# A minibinder against a bacterial DNA-deoxyinosine glycosylase

The starting design is a three-helix minibinder that lays its third helix across several loops of a bacterial DNA-deoxyinosine glycosylase. All structures and binding effects described here are computed, and none has been measured.

Target sequence: MSPTPSPTLHSFAPIEAPDAKVLVLGSMPGAASLTAGRYYAHPQNRFWPIMGTAVGAGPELAYEQRLERLRAAGIALWDVLAECEREGSLDSAIRDETAVANDFPGFLARHRQVRTLLFNGAKAEHAFRRFVLKPLARPDLILRRLPSTSPANASQRNETKWTAWREALREAGVAVAD

Starting binder: NILEALAKLTKEEAKYLRKEVREMGEAIKGDESFKEIQKELIEIDEFLNHFIFEKEAEEEEQQ

Backbone model:
């Protein structure tokens, strides 16, 4: 069967404020998030419950209020990839040869205080290292992989996920609730 | 809960199931009478793709 180009997926603009301290990265938004136009929209994704306990940006708040709490805490959000084509008719998987990374040099020039990048799961870290890291030439960045907040990460207990995220945010300079 | 059940699979079981799910998706492609089933298949495929990737990443760290 001849390959037919699939529709191009586009990720979101970053969530940011000028005083951001840390950048949190996924690889590409999932289907629920793309449909909703919102970061981490799948109801079983643990991202927002974790941010609720860490910085008060929990699922009980309207989405825009959650974003305000993240910005106030110095947390920026983005994804590694700006665009990619799907593989197959169902596919959450991407065609690697079509992947285009976001403009990290531009982001980091706007956010000189950001020294820590927190990857939401292994896929985000692998994408960053594959598509971004070498040409970026920033050996001073602190790169930390955190347990994925996706419901697919059932192999780690929720307590472990919460502890890892809260500790990494503290180490990046975020005031984390106790 | 289907996602909780899927999380109990081994990596190899997840790979096999993902292959079957993708074949079903191709079989109903473009058929509006299966639109709701297609949505469910998309969610399952996305879950399995992430699940398999996380399992492989864990295996690399254990080496």
């Amino acid at each position: 069967m001849s390959p037919t180009p699939s529709p191009t997926l586009h990720s979101f603009a970053p969530i940011e404020a000028p005083d951001a301290k840390v950048l949190v990265l996924g690889s590409m938004p999932g289907a629920a998030s793309l449909t909703a136009g919102r970061y981490y929209a799948h109801p079983q994704n643990r991202f927002w419950p974790i941010m609720g306990t860490a910085v008060g940006a929990g699922p009980e708040l309207a989405y825009e209020q959650r974003l305000e709490r993240l910005r106030a805490a110095g947390i920026a959000l983005w994804d590694v990839l700006a665009e990619c084509e799907r593989e197959g008719s169902l596919d959450s998987a991407i065609r690697d040869e079509t992947a285009v990374a976001n403009d990290f040099p531009g982001f980091l020039a706007r956010h000189r205080q950001v020294r820590t990048l927190l990857f939401n799961g292994a896929k985000a870290e692998h994408a960053f290292r594959r598509f971004v890291l070498k040409p970026l030439a920033r050996p001073d960045l602190i790169l930390r992989r955190l347990p994925s907040t996706s419901p697919a990460n059932a192999s780690q207990r929720n307590e472990t996920k919460w502890t890892a995220w809260r500790e990494a945010l503290r180490e990046a300079g975020v005031a984390v609730a106790d | 809960n289907i996602l909780e059940a899927l999380a109990k699979l081994t990596k190899e079981e997840a790979k096999y199931l993902r292959k079957e799910v993708r074949e079903m998706g191709e079989a109903i492609k473009g058929d509006e009478s299966f639109k709701e089933i297609q949505k469910e298949l998309i969610e399952i495929d996305e879950f399995l793709n992430h699940f398999i990737f996380e399992k492989e990443a864990e295996e690399e760290e254990q080496q």

Midway along helix 3, the binder's Glu46 hydrogen-bonds to the backbone of the target's Ala31, and Phe47 rests on the target's Pro151 and Ala152. Further along, binder Phe53 lies against a target helix at Ala122, Lys123 and His126, while binder Glu58 and Glu61 reach the target's Ser155 and Arg145. On the other flank, binder Glu26, Lys29, Ile42 and Asp45 meet the target loop bearing Ser89 and Leu90. Every swap is in the binder, and each mutant is built on the running best.

## Helix 3 and the central loops

With E12P and F47Y, the binder is expected to bind less tightly. No reliable pose emerges. Glu12 has no steady contact, but proline may disrupt helix 2, and tyrosine brings a hydroxyl to the target's nonpolar Pro151 and Ala152. Either could be responsible.

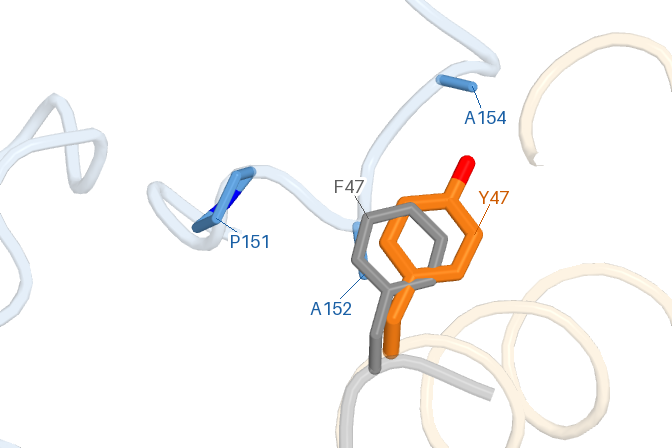
F47Y near target Pro151, Ala152 and Ala154, with the old side chain gray, the new one orange and target residues blue. The close-ups each come from a single predicted structure, whose polar contacts are dashed; the text goes by what most predictions agree on, which may be fewer bonds.

Following E43Y, E46F, F53M and E58M, predicted binding is reduced. The pose is uncertain, but the three replaced glutamates make hydrogen bonds to the target's His42, Ala31 and Ser155, so losing polar anchors is a plausible cause.

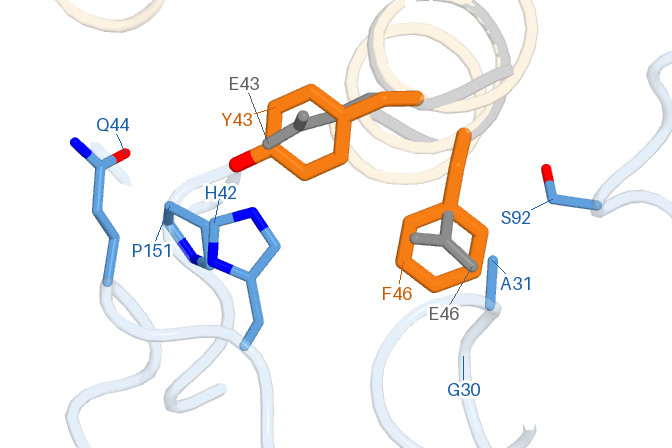
E46F and E43Y laid onto the earlier pose, near target Gly30, Ala31, His42 and Ser92.

Predicted binding strength for the N49S and F53Y mutant seems higher than for the running best. Tyr53 keeps the ring's packing on the target's Ala122, Lys123 and His126 and adds a hydrogen bond to His126. That bond is the likelier source of the gain, since Ser49 only grazes the target's Ser92. Both swaps carry forward.

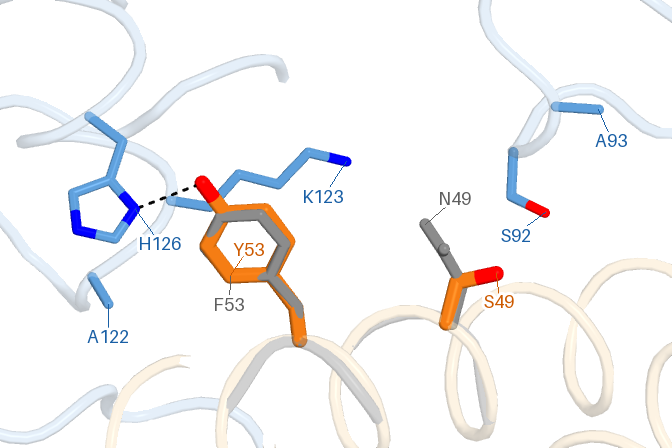
F53Y and N49S with target Ser92, Ala122, Lys123 and His126.

Here E46D and F51L lower predicted binding. One shortens the acid that reaches the target's Ala31, and the other removes a ring that skims its Ala152. Without a dependable pose, the contacts cannot say which matters.

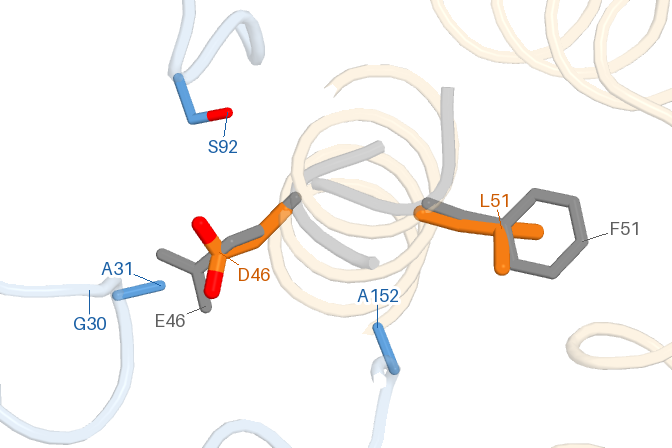
E46D and F51L near target Gly30, Ala31, Ser92 and Ala152.

Carrying I42T, E43L, E46D and H50Q, the binder is predicted to improve on the running best. Asp46 keeps the bond to the backbone of target Ala31, while its own backbone and that of Thr42 bond to target Ser92. Leu43 trades a hydrogen bond with the target's His42 for packing on Ala32, and Gln50 bonds to the target's Ser150. Binder Glu54 loses its bond to Ala122.

The shorter acid may let the helix settle closer to the loops, though no swap can be credited alone. Evidently E46D can be accommodated in this company. All four are kept.

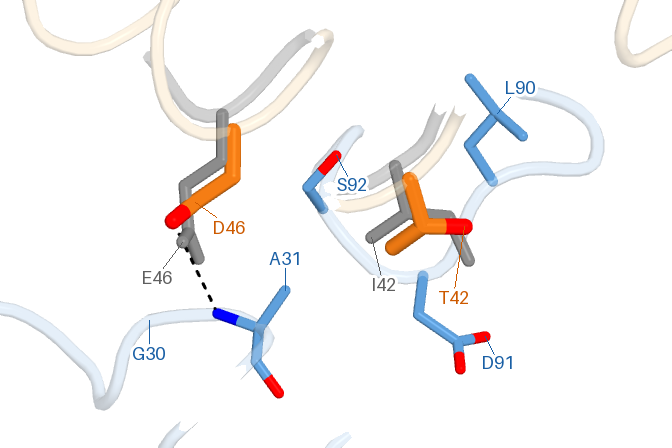
E46D and I42T with target Gly30, Ala31, Leu90, Asp91 and Ser92.

## Helix 1 and the contacts along helix 3

With L3R, L43I, Q50K and F51Y, the binder is expected to bind much less tightly. It has no convincing pose. Arginine replaces a leucine lying on the target's Gln44 and Pro151, and lysine replaces the partner of its Ser150. These positive charges may suit a DNA-binding enzyme poorly, but the other two swaps could also contribute.

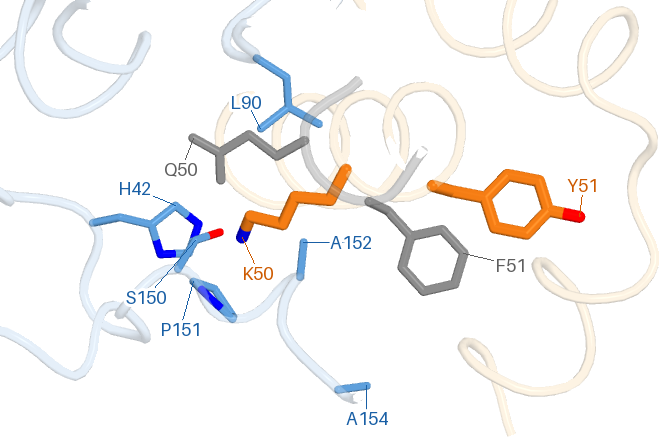
Q50K and F51Y near target His42, Ser150, Pro151 and Ala152.

Following L3P and K29Q, computed binding is reduced. Pro3 still touches the target's Gln44 but no longer its Pro151, while Gln29 lies on Ser89 as lysine does. Elsewhere, binder Asp46 loses contact with Gly30 and binder Leu41 gains Leu90. Reduced coverage by helix 1 may explain the decline.

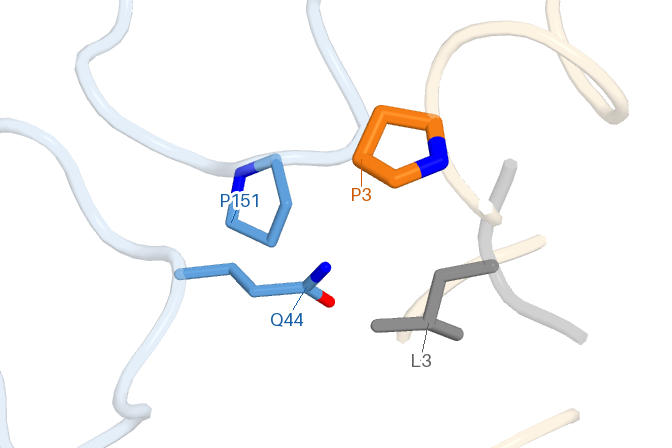
L3P with target Gln44 and Pro151, the old binder laid onto the new pose.

Predicted binding for the F47M and E54K mutant seems far lower than for the running best. Its placement is unresolved. Flexible methionine may cover the target's Pro151 and Ala152 less well than a flat ring, and Lys54 reverses a charge near the target's Ala122.

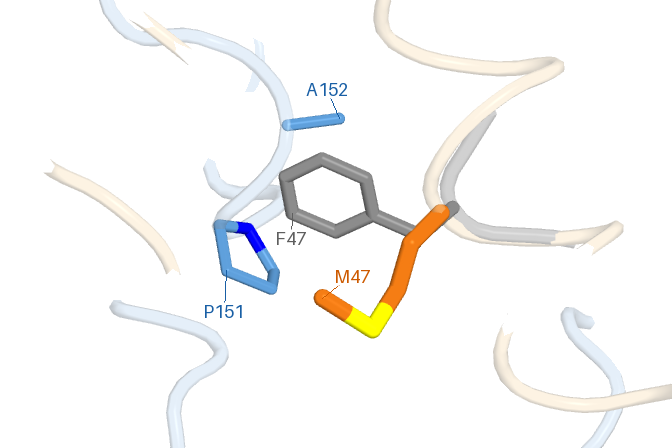
F47M laid onto the earlier pose, beside target Pro151 and Ala152.

Here D46H and E58L sharply lower predicted binding. No trustworthy pose remains. Histidine is probably bulky for the niche at the target's Gly30, Ala31 and Ser92, and leucine's side chain cannot hydrogen-bond to its Ser155.

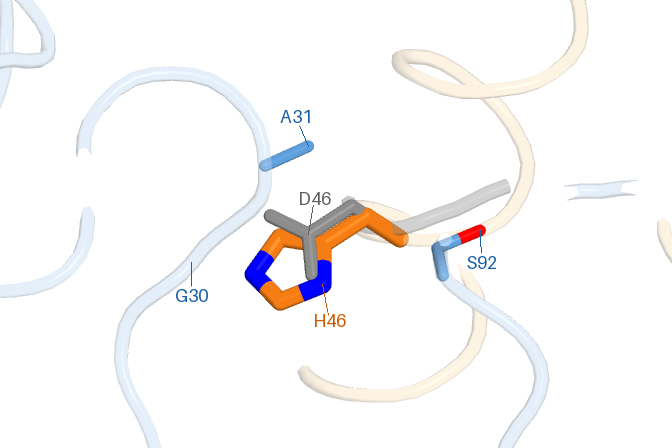
D46H near target Gly30, Ala31 and Ser92.

Carrying K29R and Y53R, the binder is predicted to be severely impaired relative to the running best. The pose is again doubtful. K29R conserves the charge beside the target's Ser89, whereas Y53R exchanges a well-packed ring for a positive charge near its Lys123, making it the stronger suspect.

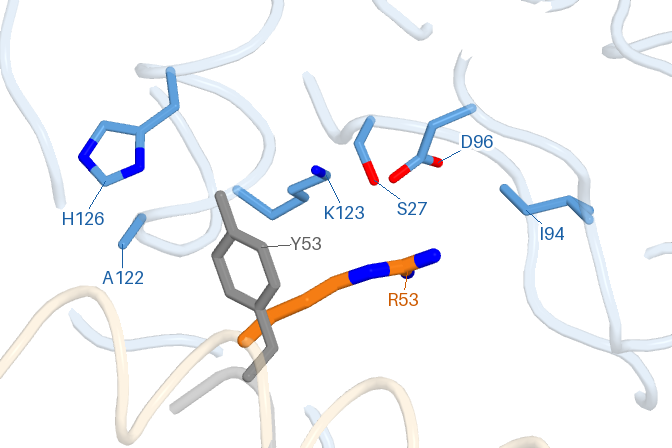
Y53R near target Asp96, Ala122, Lys123 and His126.

With L3F, L41A, D46E and E61Q, the binder is expected to bind less tightly. Glu46 lacks aspartate's backbone bond to target Ser92, and Gln61 gives up the salt bridge to target Arg145. Phe3 shifts to the target's His42, while Ala41 stays marginal. Binder Leu43 also leaves Ala32, and binder Glu26 loses a bond to Ser89. The cost may be spread among these losses.

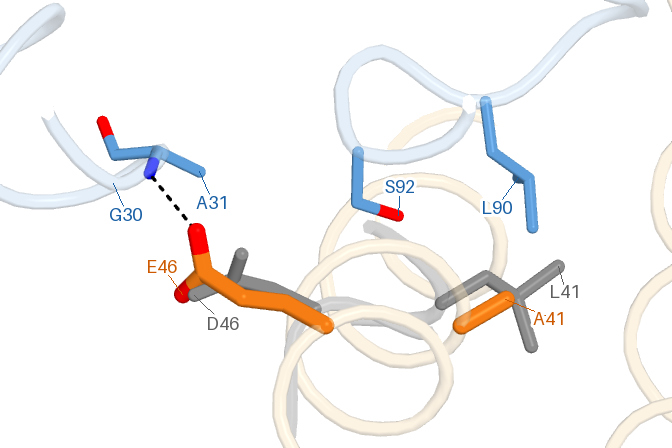
D46E and L41A with target Gly30, Ala31, Leu90 and Ser92.

Following L3W and E60A, predicted binding is enhanced. Trp3 spans the target's His42 and Gln44, where leucine covers Gln44 and Pro151. Position 60 has no steady contact either way, so the broad indole is the likelier contributor, though alanine may stabilize the helix. Both swaps stay.

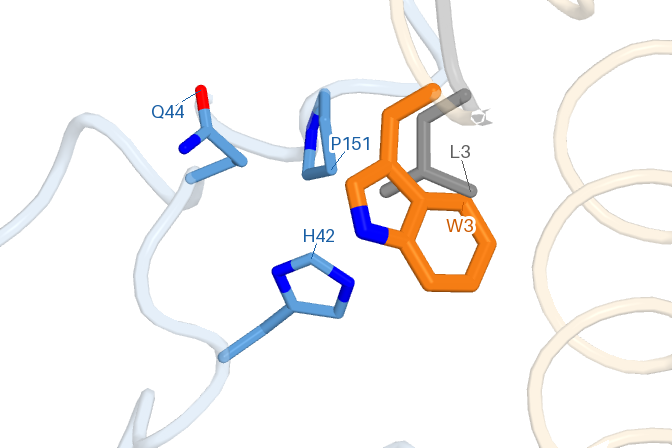
L3W with target His42, Gln44 and Pro151.

## The Ser89 loop and the Ala122 helix

Predicted binding for the E26H and E54W mutant seems far lower than for the running best. It cannot be placed with confidence. Histidine may break Glu26's hydrogen bonds to both the backbone and side chain of target Ser89, and tryptophan may crowd the target's Gly121, Ala122 and Ser148, which Glu54 only brushes.

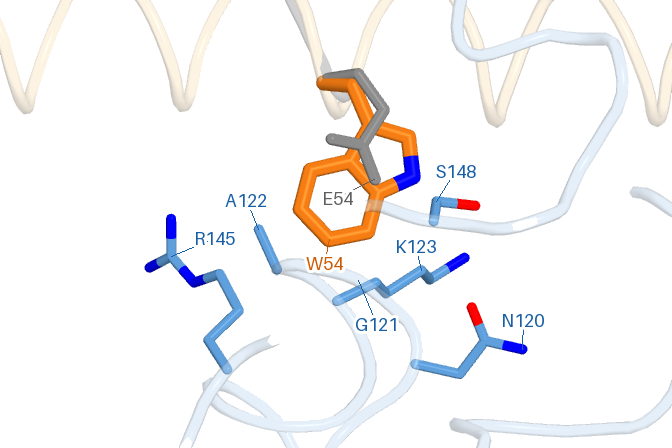
E54W laid onto the earlier pose, near target Gly121, Ala122, Arg145 and Ser148.

Here Q38M and A57V raise predicted binding. Both turn glancing contacts into packing: Met38 on the target's Ser89 and Leu90, and Val57 on its Ala122. Modest nonpolar additions appear to fill gaps on both flanks, and the pair joins the running best.

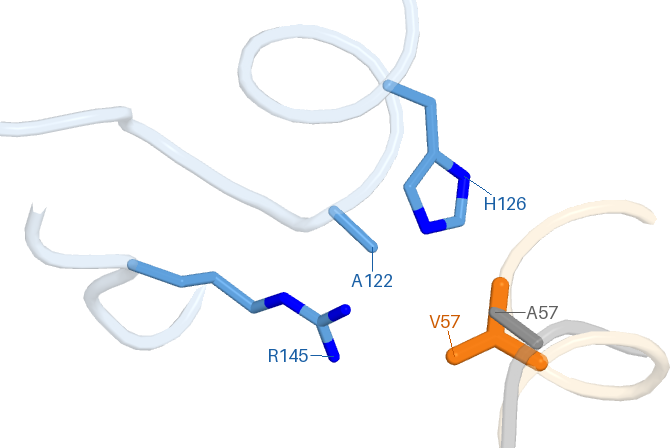
A57V with target Ala122, His126 and Arg145.

Carrying T42Y and F47L, the binder is predicted to be impaired relative to the running best. Tyr42 packs more extensively than threonine and bonds to the target's Arg86, and binder Arg22 gains a salt bridge to Asp91. However, Leu47 leaves the target's Pro151 and Ala152 for His42, binder Trp3 moves from His42 to Pro151, and binder Glu26 and Lys29 lose contacts with Ser89. The new interactions apparently do not repay those displaced.

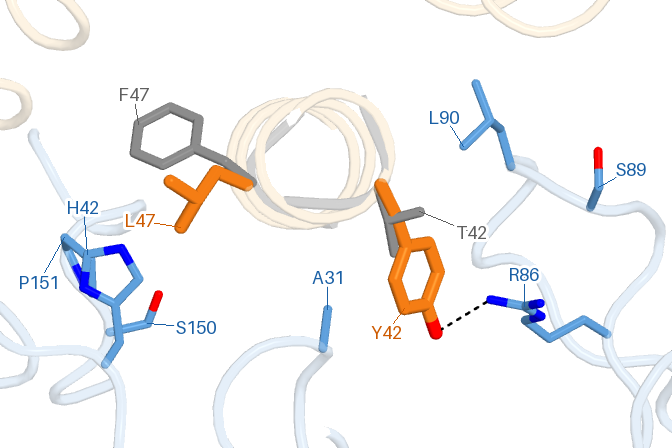
T42Y and F47L with target Ala31, His42, Arg86, Leu90 and Pro151.

With K29R and Y53F, the binder is expected to bind less tightly. Arg29 still rests on the target's Ser89, but Phe53 loses both the hydrogen bond and the packing with its His126. This supports a role for the tyrosine hydroxyl, although neither direction of the swap is tested alone.

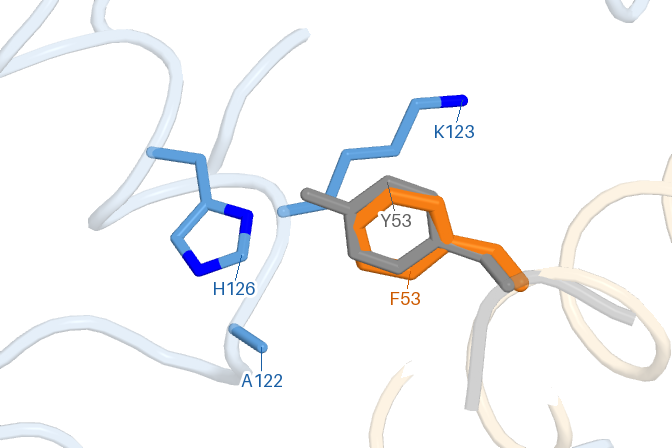
Y53F with target Ala122, Lys123 and His126.

## The whole interface

The best design overall combines L3W, Q38M, I42T, E43L, E46D, N49S, H50Q, F53Y, A57V and E60A. It is predicted to bind far better than the start, with a confidently modelled interface.

Final binder: NIWEALAKLTKEEAKYLRKEVREMGEAIKGDESFKEIMKELTLIDDFLSQFIYEKEVEEAEQQ

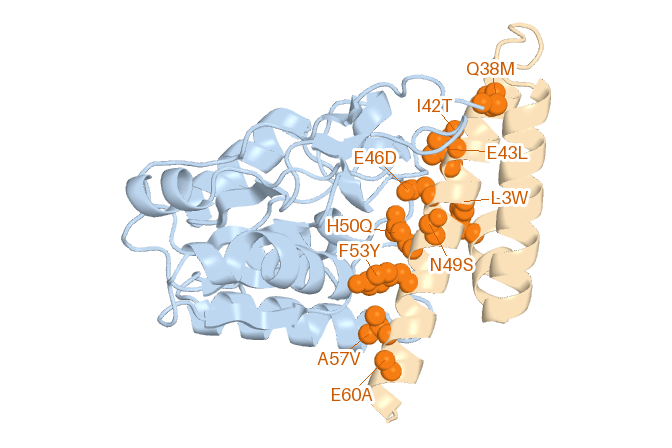
The final complex, with the target pale blue, the binder pale orange and side chains that differ from the start as orange spheres.

At the center, the predictions favor a short acid, binder Asp46, against the target's Gly30, Ala31 and Ser92, with Phe47 on its Pro151 and Ala152. They favor binder Tyr53 for packing along the Ala122 helix while bonding to His126. Around these, they favor a broad aromatic at binder position 3 and moderate nonpolar side chains at 38, 43 and 57. Binder Glu26, Glu58 and Glu61 supply polar anchors to the target's Ser89, Ser155 and Arg145.

The predictions argue against bulky rings at binder position 46, replacing Phe47 or the anchoring glutamates, proline in the helices, and positive charges at 3, 50, 53 or 54. Because every mutant combines swaps, these preferences remain inferences about individual positions.